# Fitting a nanobody to a plasmid stabilization protein

The target is a plasmid stabilization system protein from Hyphomicrobiales, and the nanobody covers a surface where its helices meet a set of strands. Hydrophobic side chains run through this patch, from a valine and a phenylalanine on the first strand to an isoleucine, a leucine and a tyrosine on the helices. Glutamates lie among and around them, so a binder faces both greasy surface and negative charge.

Target sequence: MPYRVLFAEDAERDIEDLYRFIAGRDGTETAERILKEIETACADLEEFPARGNIPKELESIGLAEYRELHHKPWRMIYRIMGTDVVVYCVVDGRRDMQTFLERRLIR

Starting nanobody: QLQLVESGGGLVQAGGSMRLSCAASEFTYGFEMGWHRQAPGKQRELVAKIYLGRTYYDDSVKGRFTISRDNTKNTVYLQMNSLKVEDTAVYYCAAIRYGIYGESEYWGQGTQVTVSS

Predicted starting complex, target first:
Amino acid sequence: MPYRVLFAEDAERDIEDLYRFIAGRDGTETAERILKEIETACADLEEFPARGNIPKELESIGLAEYRELHHKPWRMIYRIMGTDVVVYCVVDGRRDMQTFLERRLIR
Amino acid sequence: QLQLVESGGGLVQAGGSMRLSCAASEFTYGFEMGWHRQAPGKQRELVAKIYLGRTYYDDSVKGRFTISRDNTKNTVYLQMNSLKVEDTAVYYCAAIRYGIYGESEYWGQGTQVTVSS
Repeated sequence: MPYRVLFAEDAERDIEDLYRFIAGRDGTETAERILKEIETACADLEEFPARGNIPKELESIGLAEYRELHHKPWRMIYRIMGTDVVVYCVVDGRRDMQTFLERRLIR
Repeated sequence: QLQLVESGGGLVQAGGSMRLSCAASEFTYGFEMGWHRQAPGKQRELVAKIYLGRTYYDDSVKGRFTISRDNTKNTVYLQMNSLKVEDTAVYYCAAIRYGIYGESEYWGQGTQVTVSS
């Protein structure tokens, strides 16, 4: 049975924020390309959910249950939960990722 | 709360074309968006859906209908070509948010499509 990709509510907001930022800066065509890249990444995760690496920022603090895919400059942070692949973050990785991920993923 | 409003329905002759629109009140990229239809005296049936770029079509409309999405306008479309009298129905837009704790469904009010011979 294939995995199903889901988005946490924070990740849904991340995708909207990313879309609006890129559309405003680089035009809607570029923003749509980024969404297409997210679709491709999700399709890969449905088939190969364990392909992502553990983010170094999370591994360093003992959170080894998270994985990531990169598509510069954004990073998709996800966790495998049974047959669901749950995406918790889709963010520009050029920010202070350590602080951001600790704030988002640690209660 | 997510709200969906359909438009674009009306009267069309068999063989004609029509495009339905579903305007969403929020960004719905991560939602499964779909079109359902209900003909008089029949059960509501799935016509087409799109989720993360993947599409599905009922066999009765495959090759004639196309679902698409415009994220700039928060709008999903159903392009209907080669319409038949049997396509006559109220068409409903639906959105499904899949979540860890279950799924949420949102429905529009529907738009009438009437195909005359």

All structures and outcomes here are computational predictions, and none has been measured in an experiment. Each design adds a mutation to the template, meaning the best sequence so far, and is compared with it. Residues are numbered sequentially along each chain, without an antibody scheme.

## CDR1 and CDR2 across the helices and first strand

With Arg54 to Trp in CDR2, the nanobody is expected to be a much weaker binder. The arginine forms a salt bridge with target Glu46, whereas the mutant has no reliable placement on the target. Tryptophan removes the positive charge and adds a rigid, bulky ring, and either change could be responsible.

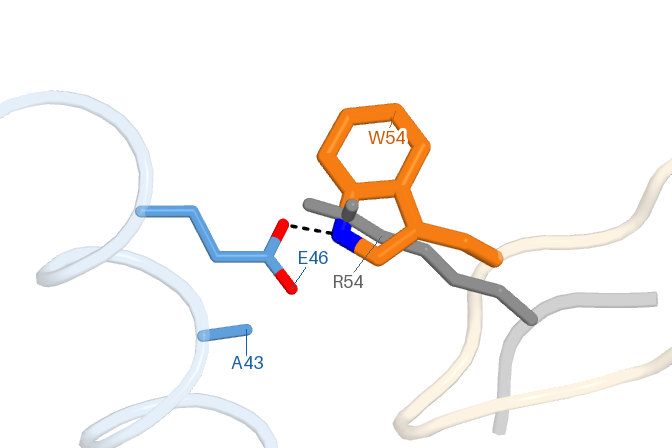
Arg54 to Trp near target Ala43 and Glu46, with the old side chain in gray, the new one in orange and target residues in blue. In every panel, a dashed line is a polar contact in that particular model; the description keeps to bonds found in a majority of the models.

Phe31 to Trp, in CDR1, is expected to leave binding about the same, so the template keeps Phe31. Both rings only graze target Glu12, which suggests that this position has little to grip. Binder Ile100 picks up a contact with target Tyr88, to no evident benefit.

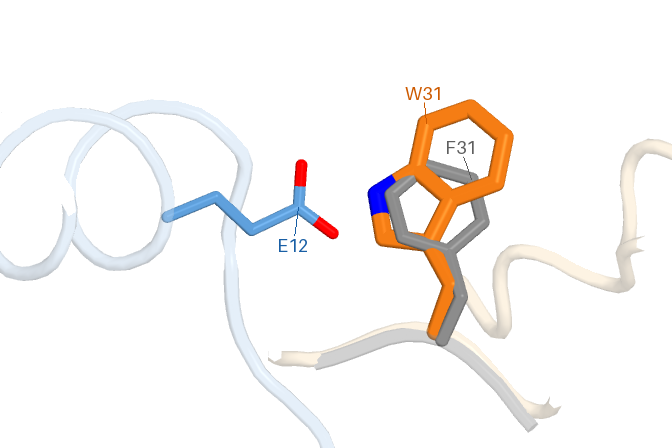
Phe31 to Trp beside target Glu12.

Changing Leu52 to Asp in CDR2 is expected to give a far weaker binder. Leucine nestles against target Val5, Phe7 and Cys42, where strand meets helix, and with aspartate the model cannot settle on a complex. A carboxylate is probably costly to bury on this nonpolar patch, especially with target glutamates nearby.

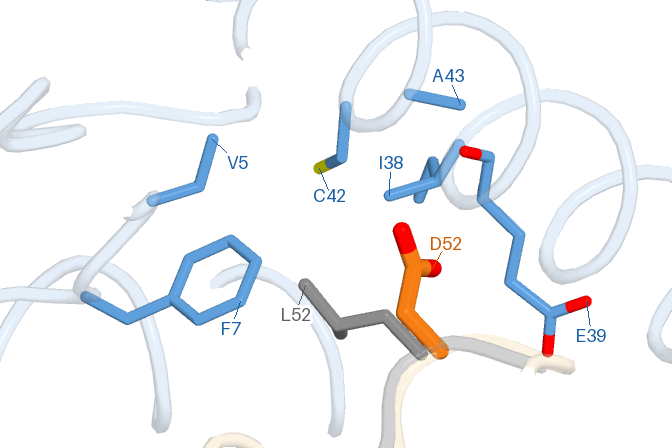
Leu52 to Asp, laid onto the template's pose, with target Val5, Phe7, Ile38, Glu39, Cys42 and Ala43.

Next door, Gly53 to Gln is expected to make a much weaker binder. The glycine only brushes target Glu39, yet the mutant has no dependable binding mode. Lost contacts explain little here. The loop may need glycine's backbone freedom, or there may be no room for a side chain.

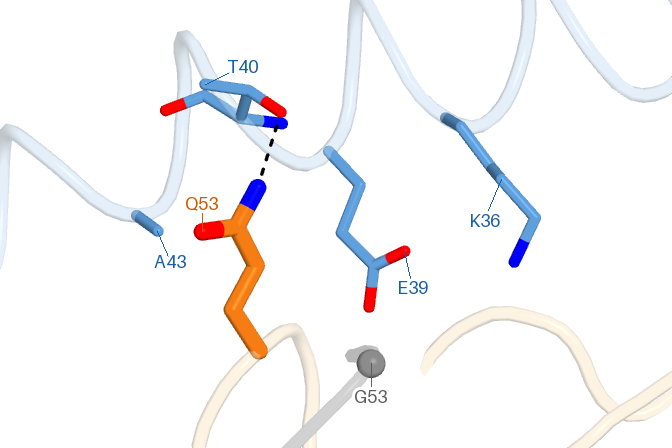
Gly53 to Gln among target Lys36, Glu39, Thr40 and Ala43.

The design carrying Leu52 to Asn is expected to be a far weaker binder. No convincing arrangement replaces leucine's fit against target Val5, Phe7 and Cys42. Asparagine is neutral and not far from leucine in size, so polarity alone seems enough to upset this site.

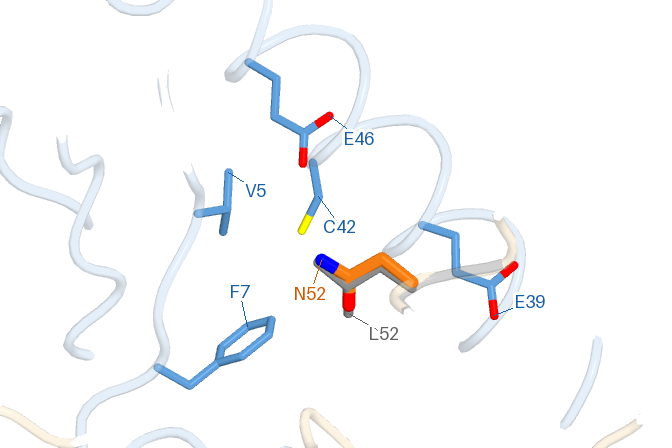
Leu52 to Asn, overlaid on the template's pose, with target Val5, Phe7, Glu39, Cys42 and Glu46.

In CDR1, Phe27 to Arg is expected to yield a much weaker binder. The phenyl ring lies along a target helix, over Ile15, Glu16 and Tyr19, while the arginine variant cannot be placed with any certainty. A possible charge pair with that glutamate apparently cannot substitute for a flat hydrophobic face.

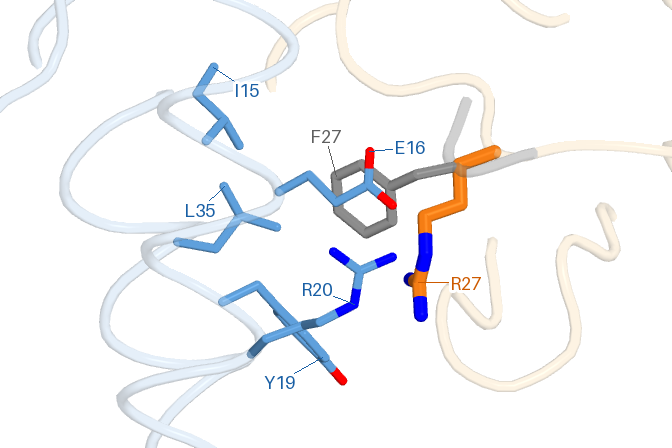
Phe27 to Arg with target Ile15, Glu16, Tyr19, Arg20 and Leu35.

Mutate Tyr29 to Asn in the same loop, and a far weaker binder is expected. Tyrosine spans the two target helices, touching Ile15, Leu35 and Glu39 and hydrogen bonding to Glu39 and the Leu35 backbone. With asparagine, no clear bound structure emerges. The short, polar side chain probably cannot fill the ring's space.

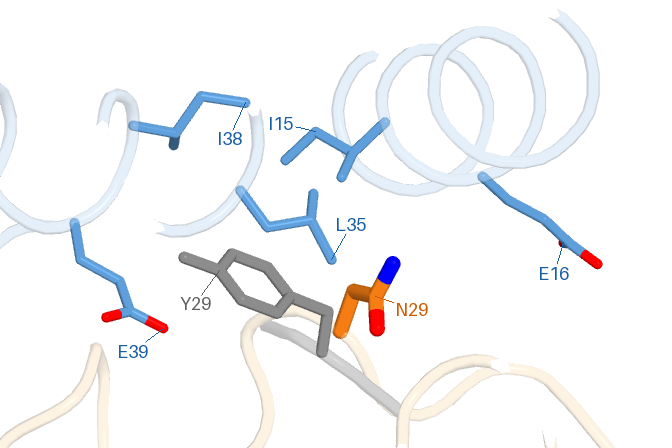
Tyr29 to Asn, laid onto the template's pose, with target Ile15, Glu16, Leu35, Ile38 and Glu39.

Gly30 to Ser, also in CDR1, is expected to make a stronger binder, and this design becomes the template. Glycine hardly reaches target Phe7, but serine rests against it. In CDR3, Ile100 also gains contacts with target Ala8 and Tyr88. A small side chain plausibly fills a gap and may steady the loop as well.

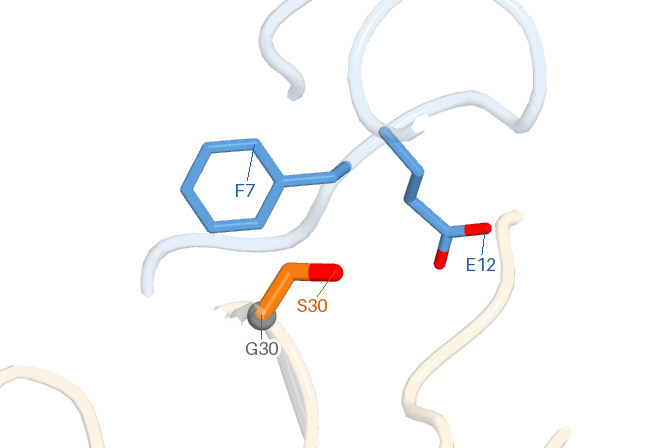
Gly30 to Ser beside target Phe7 and Glu12.

On the Ser30 template, Leu52 to Tyr is expected to produce a much weaker binder. Leucine's seat on target Val5, Phe7 and Cys42 gives way to an uncertain complex. Taken with aspartate and asparagine, the long, hydroxyl-tipped ring suggests that this site needs something both compact and nonpolar.

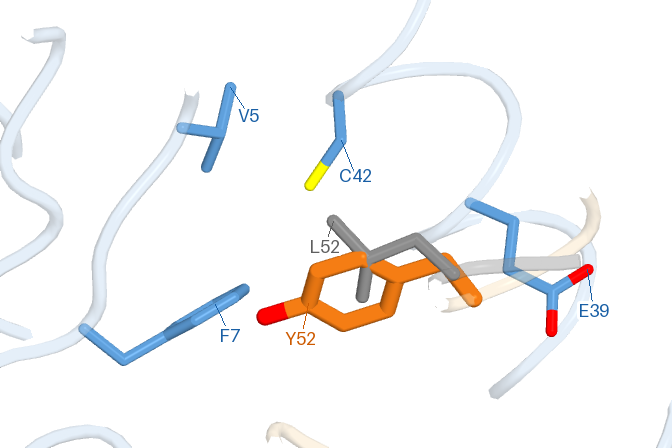
Leu52 to Tyr, superimposed on the template's pose, with target Val5, Phe7, Glu39 and Cys42.

After Tyr29 to Ile, the nanobody is expected to be a weaker binder. Isoleucine still meets target Ile15, Leu35 and Glu39, but loses the contact with Ile38 and the hydrogen bond to the Leu35 backbone that tyrosine makes in this template. Elsewhere, binder Ser30 gains a hydrogen bond to target Glu12 and binder Leu52 reaches target Ala43, while binder Ile100 leaves target Tyr88. A branched hydrophobe seems to preserve the binding mode without matching a ring's reach.

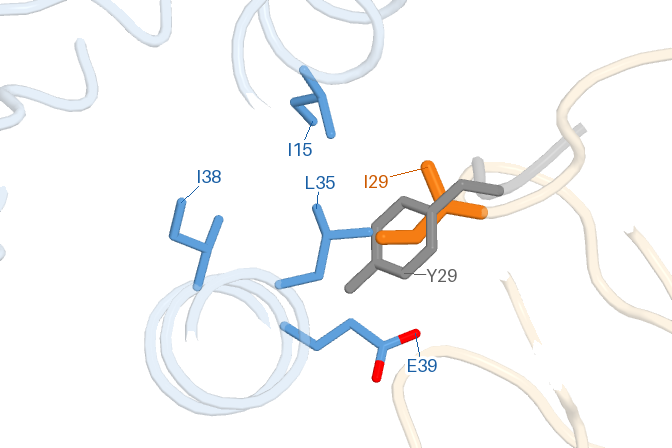
Tyr29 to Ile with target Ile15, Leu35, Ile38 and Glu39.

## CDR3 along the strands

Reversing a CDR3 charge with Glu103 to Lys is expected to give a weaker binder. In the template, the glutamate forms a salt bridge with target Arg4. Lysine finds no lasting partner, as would be likely beside another positive charge. Binder Leu52 and Ile100 also lose touch with target Cys42 and Tyr88, respectively, and new backbone hydrogen bonds from framework Asn71 and Thr72 to target Glu32 evidently do not compensate.

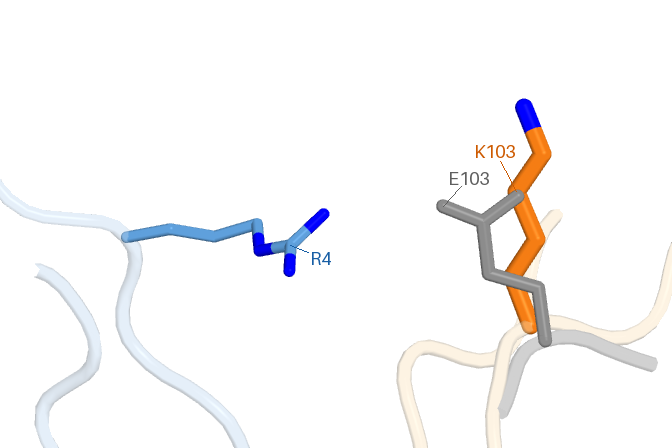
Glu103 to Lys near target Arg4.

The design with Gly99 to Arg is expected to be a stronger binder, so Arg99 joins Ser30 in the template. Old and new residues alike only skim target Leu6, so direct contacts do not explain the gain. Elsewhere, binder Ser30 and Asn74 gain hydrogen bonds to target Glu12 and Arg20, respectively, while binder Thr72 loses its backbone bond to target Tyr19 and binder Ile100 leaves target Ala8. The added charge may help through longer-range attraction to the acidic surface.

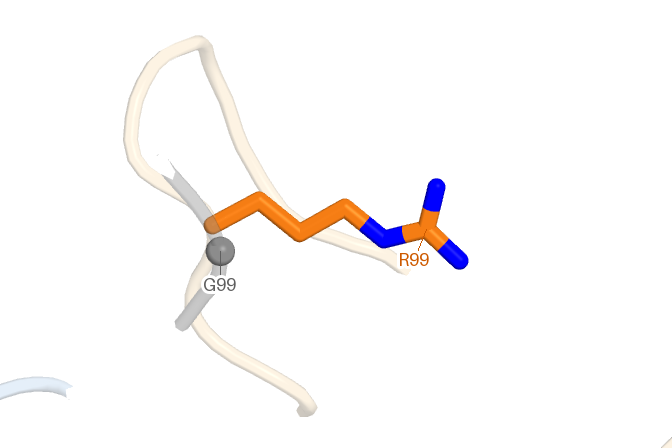
Gly99 to Arg, with no target residue close enough to be drawn.

## CDR1 against the helices

Phe27 to His is expected to make the nanobody a much weaker binder. Histidine stays against target Glu16 and Tyr19 but loses Ile15. The neighbors adjust too: binder Tyr29 trades its hydrogen bonds for one to the backbone of target Glu39, and binder Leu52 shifts from target Cys42 to Glu39 and Ala43. A smaller, more polar ring appears to cover the hydrophobic part of this site poorly.

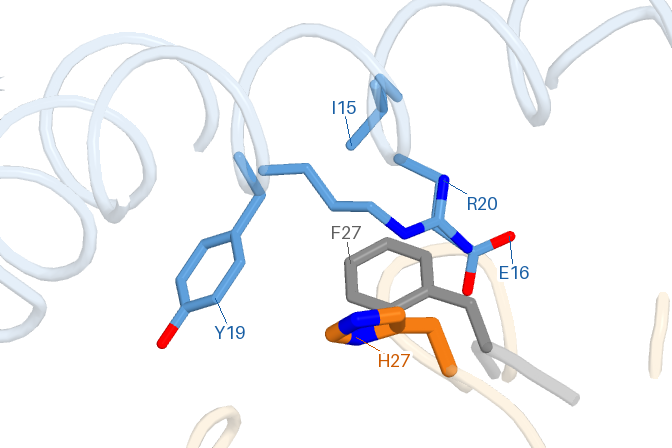
Phe27 to His with target Ile15, Glu16, Tyr19 and Arg20.

Removing a hydroxyl with Tyr29 to Phe is expected to give a stronger binder, and the mutation is carried forward. The ring gives up tyrosine's hydrogen bonds but keeps target Ile15, Leu35 and Glu39, and now also reaches target Phe7. The backbones of binder Gly53 and Asn71 gain hydrogen bonds to target Glu39 and Glu32, respectively. Against that, binder Asn74 loses its bond to target Arg20, and binder Asp70 comes near the like-charged target Glu32. The hydroxyl's bonds may not have repaid the cost of taking it out of water.

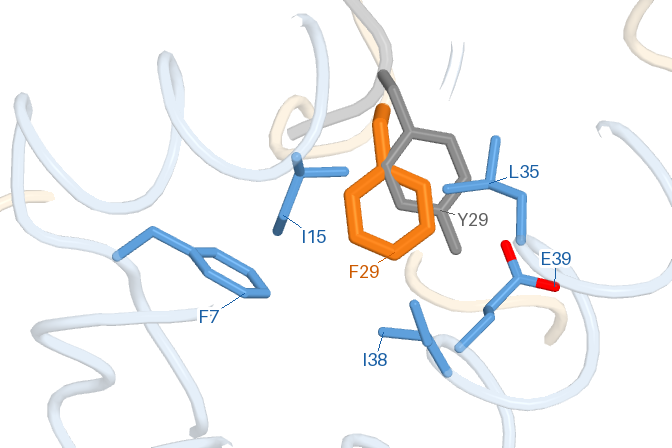
Tyr29 to Phe among target Phe7, Ile15, Leu35, Ile38 and Glu39.

From this template, Phe29 to Arg is expected to yield a weaker binder. Arginine retains target Ile15, Leu35 and Glu39 and forms salt bridges with Glu32 and Glu39, but it misses Phe7. Binder Ser30 and Leu52 lose target Glu12 and Cys42, respectively, although the backbone of binder Arg99 gains a hydrogen bond to target Arg4. The charge pairs seem to be worth less here than a well-fitted ring.

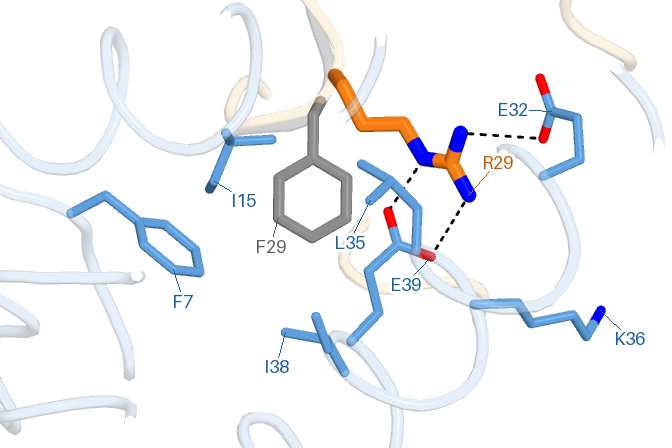
Phe29 to Arg with target Phe7, Ile15, Glu32, Leu35, Lys36, Ile38 and Glu39.

With Phe27 to Ser, a weaker binder is expected. Serine touches target Glu16 but no longer covers Ile15 or Tyr19. Framework Asn71 loses its contact with target Tyr19 and a hydrogen bond to Glu32, and binder Leu52 slips from target Cys42 to Glu39. Lost hydrophobic cover is the likely cost. The contacts do not explain why the drop is milder than with histidine, and the two designs have different templates.

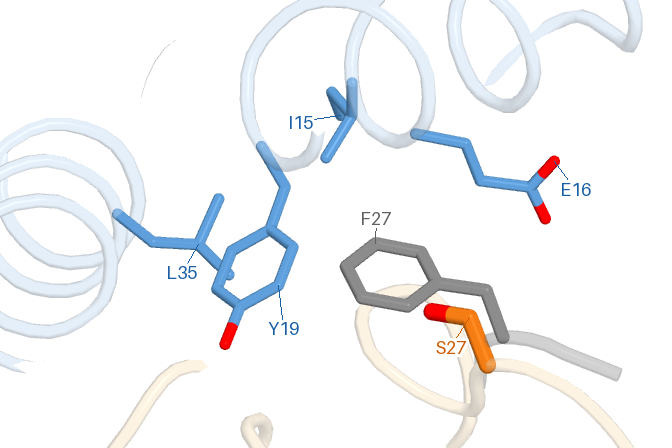
Phe27 to Ser with target Ile15, Glu16, Tyr19 and Leu35.

## The whole interface

The best design combines Gly30 to Ser, Gly99 to Arg and Tyr29 to Phe. It is expected to be a much stronger binder than the start, and its interface is modelled with confidence. In this complex, binder Arg99 does engage the target directly, through salt bridges with Glu9 and Glu12 and a hydrogen bond to the Phe7 backbone.

Final nanobody: QLQLVESGGGLVQAGGSMRLSCAASEFTFSFEMGWHRQAPGKQRELVAKIYLGRTYYDDSVKGRFTISRDNTKNTVYLQMNSLKVEDTAVYYCAAIRYRIYGESEYWGQGTQVTVSS

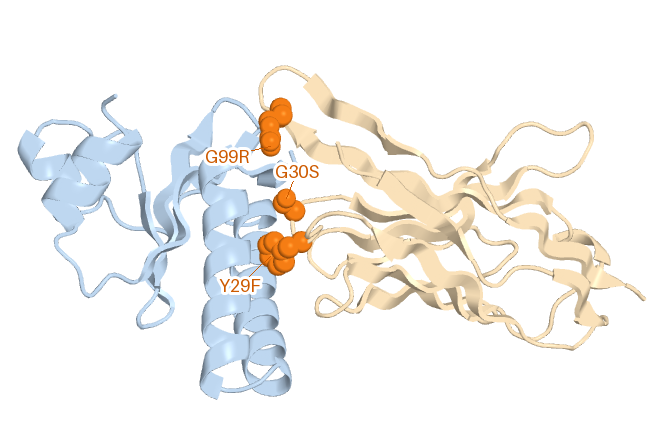
The final complex, with the target in pale blue, the binder in pale orange and the side chains that differ from the start as orange spheres.

The predictions favor a closely fitted hydrophobic center. On the binder, that means phenylalanine at 27 over target Ile15 and Tyr19, phenylalanine at 29 among target Phe7, Ile15 and Leu35, and leucine at 52 against target Val5, Phe7 and Cys42. Small residues suit the adjoining binder positions, with serine at 30 and glycine at 53. Binder Tyr51, Asn71, Thr72, Arg97, Tyr98 and Ile100 extend the modelled interface, though no design tests them.

Around that center, the predictions favor charges matched to local partners: binder Arg54 for target Glu46, binder Arg99 for target Glu9 and Glu12, and an acid kept at binder position 103, near target Arg4. They argue against polar or charged replacements at binder positions 27, 29 and 52, against added bulk in CDR2, and against adding positive charge merely because the target's surface is acidic.